# Shaping a nanobody against a DUF7674 protein

A phenylalanine stands among leucine and isoleucine side chains on a helix of the target, a DUF7674 domain-containing protein from Bacteroidota. A nanobody meets this helix, neighbouring helical residues and a short loop. Every structure and outcome here is computed, and no binding has been measured.

Target sequence: MNDFEKLDIFISKIVKDKLYEMVPEYSYYENEETGIYFFMNEFTSALIDEIEQSQSNKFIDNSFEFINSLGESHNLEIVNIVKVGVLEILYTSEKLKREKIEELLSEKLKPIFRSFSKYYY

Starting nanobody: QVQLQESGGGLVQPGGSLRLSCAASGRTDSSYDVSWFRQAPGKEREFVAVAFRDLGAAFYADSVQGRFTVSRDDAKNTVYLQMNSLKPEDTAVYYCAISEGGSYRGPYDYWGQGTQVTVSS

Co-folded model of the target and the binder:
Amino acid sequence: MNDFEKLDIFISKIVKDKLYEMVPEYSYYENEETGIYFFMNEFTSALIDEIEQSQSNKFIDNSFEFINSLGESHNLEIVNIVKVGVLEILYTSEKLKREKIEELLSEKLKPIFRSFSKYYY
Amino acid sequence: QVQLQESGGGLVQPGGSLRLSCAASGRTDSSYDVSWFRQAPGKEREFVAVAFRDLGAAFYADSVQGRFTVSRDDAKNTVYLQMNSLKPEDTAVYYCAISEGGSYRGPYDYWGQGTQVTVSS
């Protein structure tokens, strides 16, 4: 495993740890082989289900605080984890209204979220 | 836009220590991660360490883990590489570098001139 593959694992652990710290409402059993994008997709799926059932609660609020916090990173790998692991799934969900999701995103993440219009209806 | 200057290299015996400095000047908003690389004669440049500013963490190549430590003085726009338990294989020109795009995979847009470290009895 080269140094950059080890860096990917290191960054993945930081992101996972931050999720559990910031979103204590989220519970997920992962195994040693859970990749960061699959992990984030599972989190986003749980968030989508919660948004569909509720207008607002602690899980939803903490989840967007976490997402927006990662979006402020100057590290491209972390921003890409948010973009692909979370924002793309939120954008393409048939269960959500894009305008409402955009309102919950930080100013840095709004243009990234809107950029998916180039690829999706 | 950003200029980087390494200093602190020199000749040291095996088992010795050196502290390298990477001073940044020019347009230096404090958001950049600083990476260290080295290049021995006849070898390709290799990754040594990265100091992640907004994560408060550092990552090290296996060959230096436990012997080298990065630190940062934001007031001076300077990153340090403390090198302990030096070995002959640590002999190289050491460079600091910044990726403006924020990726530890690069490309690295700004490089220092390098500082020579020689470990020899």
């Amino acid at each position: 495993m080269n140094d950059f593959e080890k860096l990917d694992i290191f960054i993945s652990k930081i992101v996972k740890d931050k999720l559990y710290e910031m979103v204590p409402e989220y519970s997920y059993y992962e195994n040693e082989e859970t990749g960061i994008y699959f992990f984030m997709n599972e989190f986003t799926s749980a968030l989508i289900d919660e948004i569909e059932q509720s207008q607002s609660n602690k899980f939803i609020d903490n989840s967007f605080e976490f997402i927006n916090s990662l979006g402020e990173s100057h590290n491209l790998e972390i921003v890409n984890i948010v973009k692909v692991g979370v924002l793309e799934i939120l954008y393409t969900s048939e269960k959500l209204k894009r305008e409402k999701i955009e309102e919950l995103l930080s100013e840095k993440l709004k243009p990234i979220f809107r950029s998916f219009s180039k690829y999706y209806y | 836009q950003v200029q980087l200057q390494e200093s602190g290299g020199g000749l040291v015996q095996p088992g010795g220590s050196l502290r390298l400095s990477c001073a940044a000047s020019g347009r230096t908003d404090s958001s950049y991660d600083v990476s260290w690389f080295r290049q021995a004669p006849g070898k390709e440049r290799e990754f040594v360490a990265v100091a992640f500013r907004d994560l408060g963490a550092a990552f090290y190549a296996d060959s230096v883990q436990g012997r080298f430590t990065v630190s940062r003085d934001d007031a001076k726009n300077t990153v340090y590489l403390q090198m302990n338990s030096l070995k002959p294989e640590d002999t190289a020109v050491y460079y600091c570098a910044i990726s403006e795009g924020g990726s530890y995979r690069g490309p690295y847009d700004y490089w220092g001139q390098g500082t020579q470290v020689t470990v020899s009895s």

Residues are numbered sequentially along each chain, without an antibody numbering scheme. All swaps are in the nanobody, and each design is compared with the template, the best design so far.

## Design 1

Problem: How does Y104W + R105K compare with the template?

Solution: It is predicted to do far worse. In CDR3, Tyr104 lies against the target's Leu7, Ile11 and Glu77 and hydrogen-bonds to Asp8 and Glu77. Tryptophan keeps the packing without those bonds. Lys105 preserves the arginine's salt bridge to target Asp8 but loses Phe4. Either loss may matter.

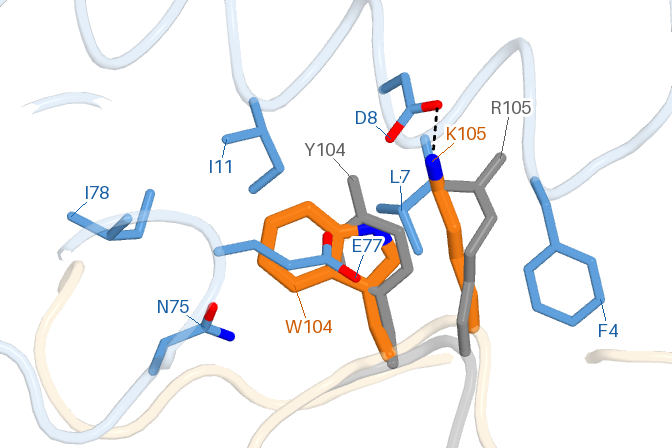
Y104W + R105K near target Phe4, Leu7, Asp8 and Glu77, with old side chains gray, new ones orange and target residues blue. In every panel, a dashed line is a polar contact in that particular model; some don't hold up in repeat predictions, and the text doesn't count them.

## Design 2

Problem: Could S31I + A58V strengthen binding?

Solution: Yes, predicted binding improves, and this becomes the template. In CDR1, Ile31 gives up the serine's steady contact with target His74, which the binder's Tyr32 now touches and hydrogen-bonds to. In CDR2, residue 58 only grazes target Phe10 before and after. The contacts do not reveal which swap helps.

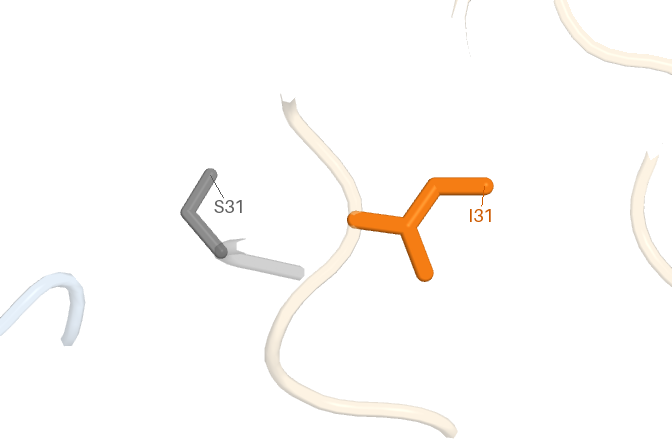
S31I, with the old binder laid onto the new pose and no target residue close enough to draw.

## Design 3

Problem: Is F59L + Y104L a gain in affinity?

Solution: No, predicted affinity falls sharply. In CDR2, Phe59 covers the target's Lys6, Leu7 and Phe10, and leucine lets go of Lys6. Leu104 still touches Leu7 but loses Ile11 and the hydrogen bonds to Asp8. The smaller side chains probably cover this helix less well than the rings.

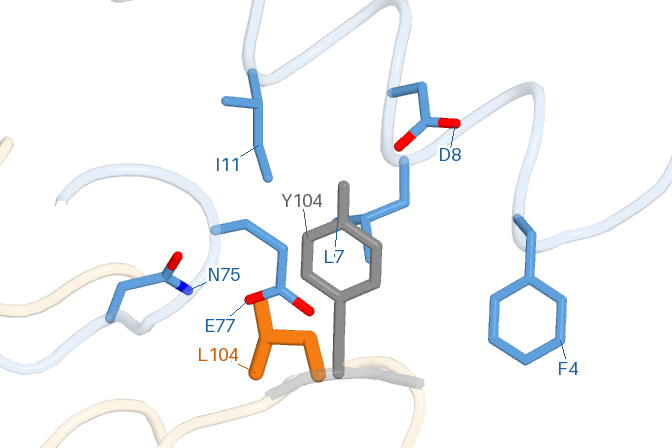
Y104L near target Leu7, Asp8 and Ile11.

## Design 4

Problem: Is V58L + Y104M positive, negative or null for affinity?

Solution: Strongly negative, by prediction. Leu58 remains at the fringe of target Phe10. Met104 keeps only Leu7 among the tyrosine's target partners, and the binder's Phe52 loses target Ile11. A flexible, nonpolar chain seems a poor substitute for a ring with a hydroxyl, though Leu58 may share the blame.

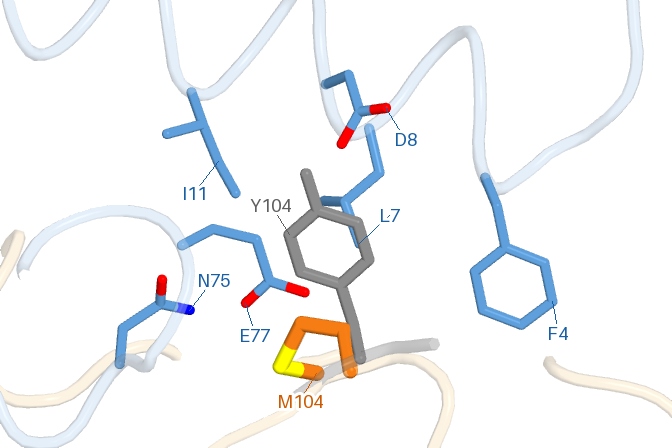
Y104M near target Leu7, Asp8, Ile11 and Glu77.

## Design 5

Problem: How does F52Y + Y104F measure up to the template?

Solution: It is expected to fall far short. In CDR2, Tyr52 keeps the phenylalanine's contacts with target Leu7, Phe10 and Ile11, but its hydroxyl finds no target partner. Phe104 picks up Phe4 while losing Ile11 and the hydrogen bonds to Asp8 and Glu77. Adding a hydroxyl in greasy surroundings and removing one beside an acid could each be costly.

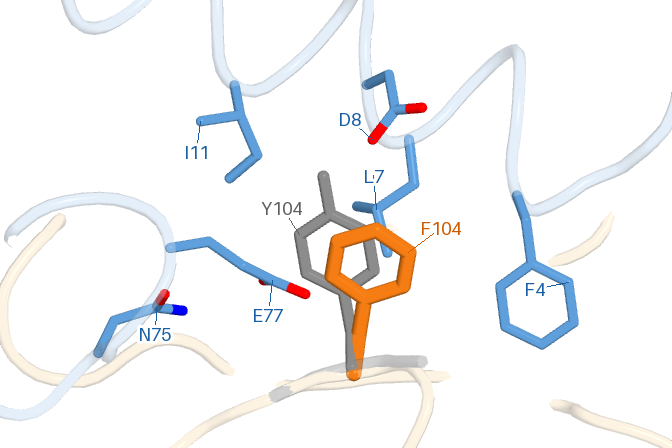
Y104F near target Phe4, Leu7, Asp8 and Glu77.

## Design 6

Problem: Could D54N + L55M boost binding?

Solution: Yes, the model favors it, making it the new template. In CDR2, Asn54 trades the aspartate's hydrogen bonds with target His74 for contact with Glu72 and Ser73. Met55 retains the leucine's partners, Ile14 and Ile78, and also reaches Val15, Lys18 and Leu70. Fuller coverage of this largely hydrophobic patch is a plausible cause, but removing the charge may help too.

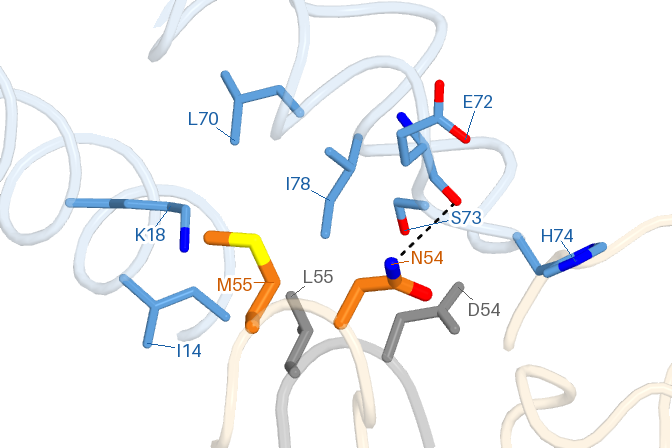
D54N + L55M near target Ile14, Lys18, Leu70, Ser73 and Ile78.

## Design 7

Problem: Does R105P gain affinity?

Solution: No, it brings a large predicted loss. Proline still touches target Phe4 but cannot form the salt bridge to Asp8. Nearby, the binder's Gly102 and Ser103 lose hydrogen bonds to target Asn75 and Glu77. The missing charge and proline's rigid backbone probably both weaken the hold of CDR3.

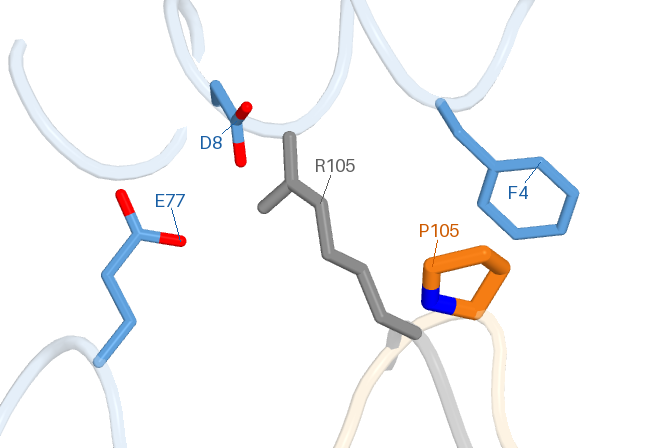
R105P near target Phe4, Asp8 and Glu77.

## Design 8

Problem: How should S103N + Y104M be rated for affinity?

Solution: Negative, the model suggests. Ser103 rests on target Leu76 and hydrogen-bonds to Glu77, whereas asparagine merely brushes Leu76. Met104 again holds only Leu7. Both positions lose polar links to the target's acids, which may explain the decline.

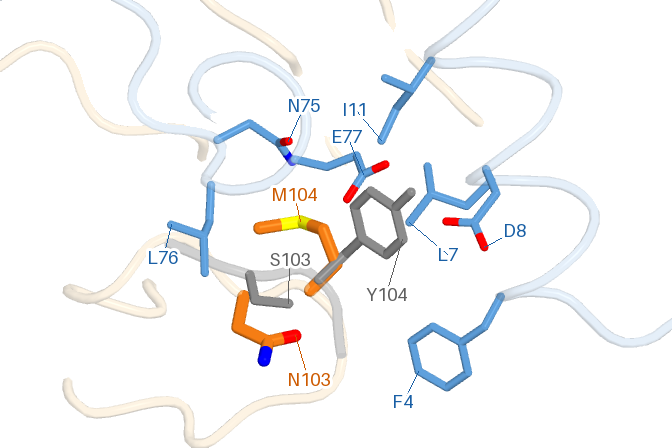
S103N + Y104M near target Leu7, Asp8, Leu76 and Glu77.

## Design 9

Problem: How does G102Y + Y104K fare against the template?

Solution: It is predicted to trail far behind. The backbone of Gly102 hydrogen-bonds to target Asn75 and Leu76. Tyrosine loses those bonds and hardly touches the loop, perhaps because its bulk prevents a close approach. Lys104 forms salt bridges with Asp8 and Glu77 but loses Ile11. Complementary charge does not rescue this pair.

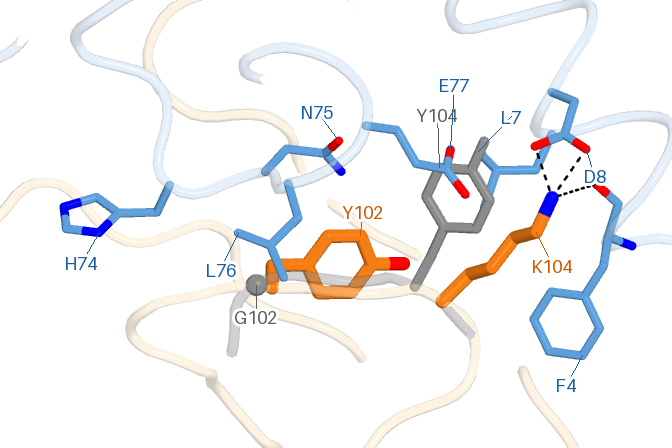
G102Y + Y104K near target Asp8, Asn75, Leu76 and Glu77.

## Design 10

Problem: Could G102T + S103L tighten binding?

Solution: No, computed binding is much weaker. Thr102 leans on target Glu77 in place of the glycine's backbone bonds. Leu103 cannot make the serine's side-chain hydrogen bond to Glu77, and it leaves Leu76. Even with Tyr104 retained, this stretch of CDR3 seems to need small residues.

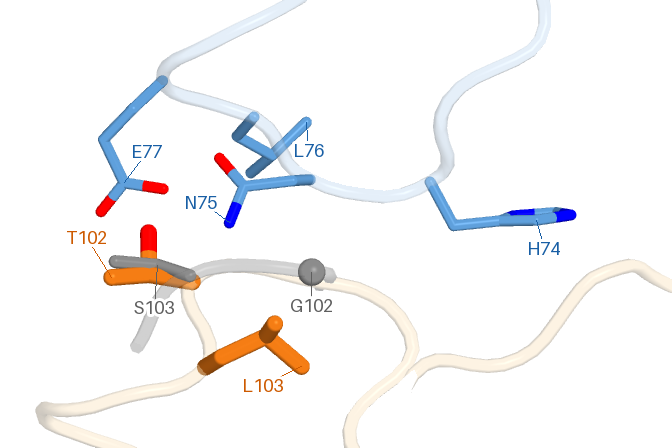
G102T + S103L near target Asn75, Leu76 and Glu77.

## Design 11

Problem: Is N54F an affinity-raising swap?

Solution: Yes, predicted affinity rises, and this becomes the template. Asn54 sits by the target's Glu72 and Ser73, while phenylalanine settles against Ile14, Val15, Lys18, Leu70 and Ile78. The binder's Met55 yields part of that patch but keeps Ile14 and Lys18. A broad ring likely shields these greasy side chains and the lysine's hydrocarbon stem more effectively.

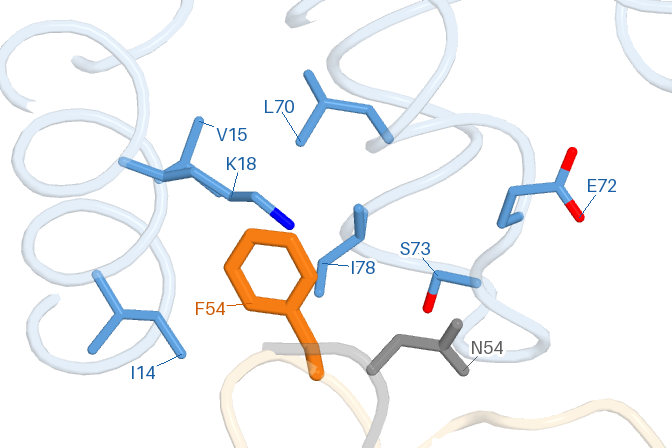
N54F near target Ile14, Val15, Lys18, Leu70 and Ile78.

## Design 12

Problem: Is G102T + Y104S positive, negative or null for binding?

Solution: Heavily negative, in the prediction. Thr102 keeps the backbone bond to target Leu76 and exchanges Asn75 for His74. Ser104 hydrogen-bonds to Asn75 and Glu77 but reaches neither Asp8 nor Ile11. The new polar contacts apparently cannot replace a ring that spans the site, although the threonine may also cost something.

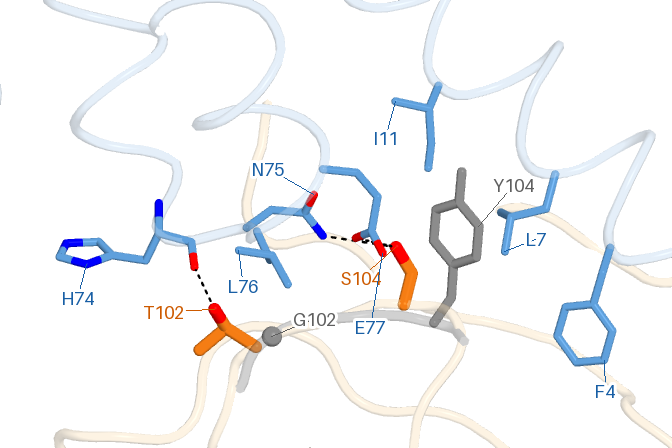
G102T + Y104S near target Leu7, Ile11, His74, Asn75 and Glu77.

## Design 13

Problem: How does V58A compare with the template?

Solution: It is expected to do worse. Both side chains only skim target Phe10, so direct contact does not explain the result. The binder's Ile31, which touches target His74 in this template, loses that contact. Valine may support the binder's shape, and this reversal suggests that it contributes in Design 2.

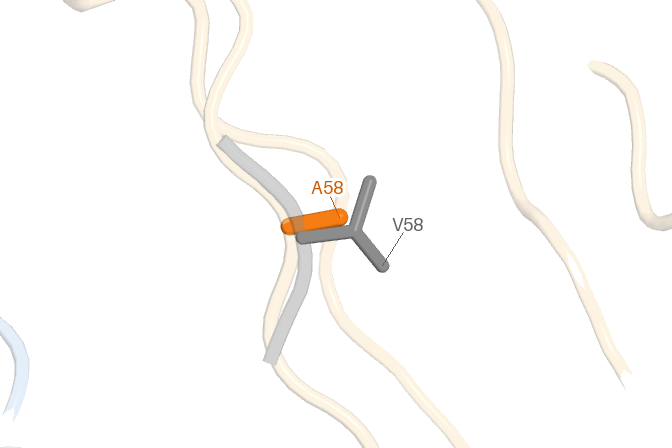
V58A, with no target residue close enough to draw.

## Design 14

Problem: Could F54D + Y104P improve binding?

Solution: No, modelled binding drops steeply. Asp54 leaves the hydrophobic patch for target Ser73 and the His74 backbone, and the binder's Met55 moves onto Leu70 and Ile78. Pro104 touches only Leu7 and loses all the tyrosine's hydrogen bonds. Removing either ring could account for much of the drop.

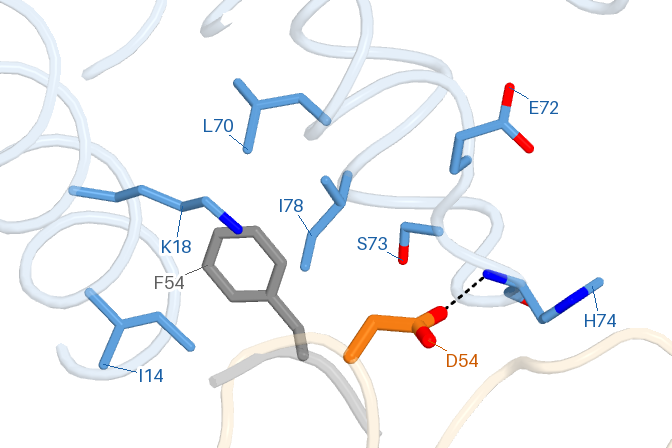
F54D near target Ile14, Leu70, Ser73, His74 and Ile78.

## Design 15

Problem: Is M55L + Y104P a gain in affinity?

Solution: No, predicted affinity is far lower. Leu55 keeps target Lys18 but loses Ile14. Pro104 is again left with Leu7, and the binder's Ser103 detaches from target Leu76 and Glu77. Proline probably disturbs CDR3, so this design says little about leucine alone.

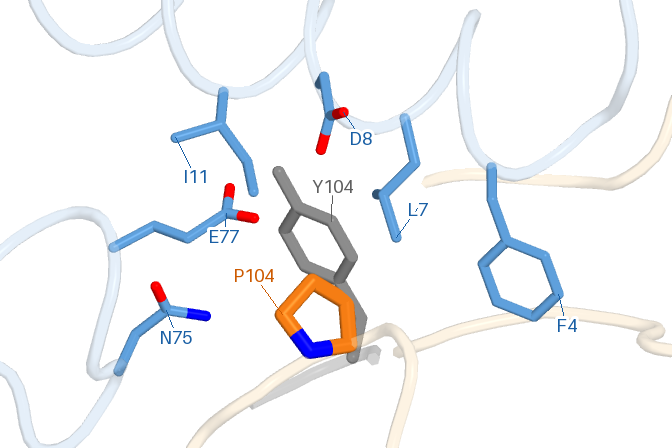
Y104P near target Leu7, Asp8, Ile11 and Glu77.

## Design 16

Problem: How does Y104R rate for affinity?

Solution: Strongly negative, as modelled. Arginine lies against target Phe4 and Leu7 and forms a salt bridge with Asp8, but gives up Ile11 and Glu77. The binder's Gly102 also loses its bonds to the target loop. This lone swap isolates position 104 and suggests that tyrosine's shape and hydrogen bonding are worth more than a positive charge.

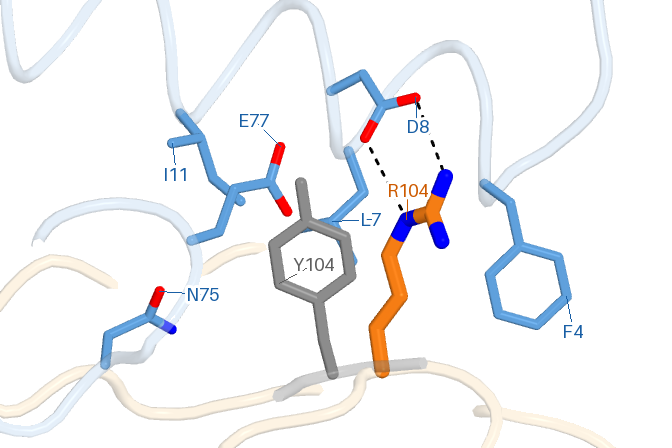
Y104R near target Phe4, Leu7, Asp8 and Ile11.

## Design 17

Problem: How does A57G + F59Y stand against the template?

Solution: It is predicted to perform much worse. In CDR2, Ala57 nestles against target Phe10 and Ile14, contact that glycine nearly abolishes. Tyr59 keeps the phenylalanine's packing and adds a hydrogen bond to target Asp3. The lost methyl group or a looser backbone may outweigh that bond, though the tyrosine itself could be unfavorable.

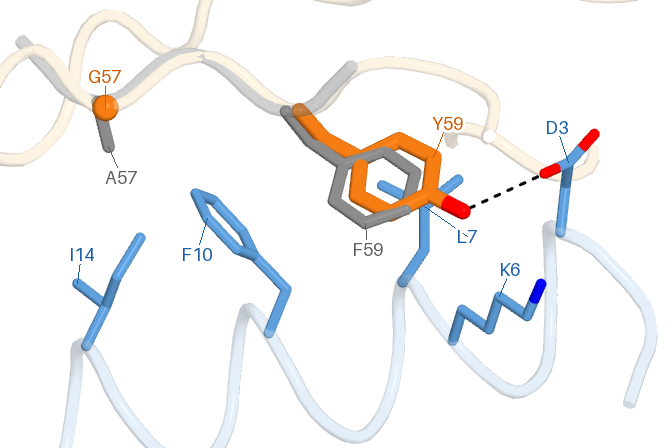
A57G + F59Y near target Asp3, Lys6, Leu7, Phe10 and Ile14.

## What this target wants

The best overall is Design 11, which carries S31I + D54F + L55M + A58V relative to the start. Its interface is modelled with confidence, and it is predicted to be far better than the starting nanobody.

Final nanobody: QVQLQESGGGLVQPGGSLRLSCAASGRTDSIYDVSWFRQAPGKEREFVAVAFRFMGAVFYADSVQGRFTVSRDDAKNTVYLQMNSLKPEDTAVYYCAISEGGSYRGPYDYWGQGTQVTVSS

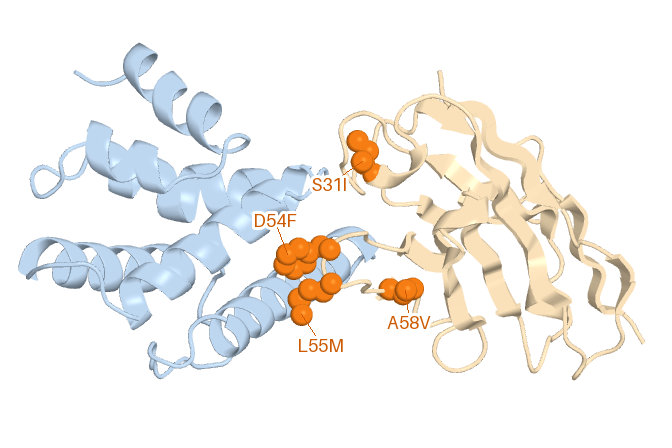
The final complex, with the target pale blue, the binder pale orange and side chains that differ from the start as orange spheres.

The predictions favor a hydrophobic CDR2. The binder's Phe52, Ala57 and Phe59 cover the helix around target Phe10, while aromatic Phe54 and flexible Met55 cover the patch around Ile14 and Lys18. Valine is preferred to alanine at 58, apparently for indirect reasons. At the edge, framework Phe47 touches target Asp3 and Leu7, and Asp62 pairs with Lys6, though neither is tested by a swap.

In CDR3, the predictions favor small Gly102 and Ser103 beside target Asn75 to Glu77, Tyr104 to combine packing on Leu7 and Ile11 with hydrogen bonds to Asp8, and Arg105 to pair with that same acid.

They argue against replacing Tyr104, since every design that does so fares worse. They also disfavor proline at 105 and a small polar residue at 54 and, on the weaker evidence of paired swaps, extra bulk at 102 or 103 and glycine at 57.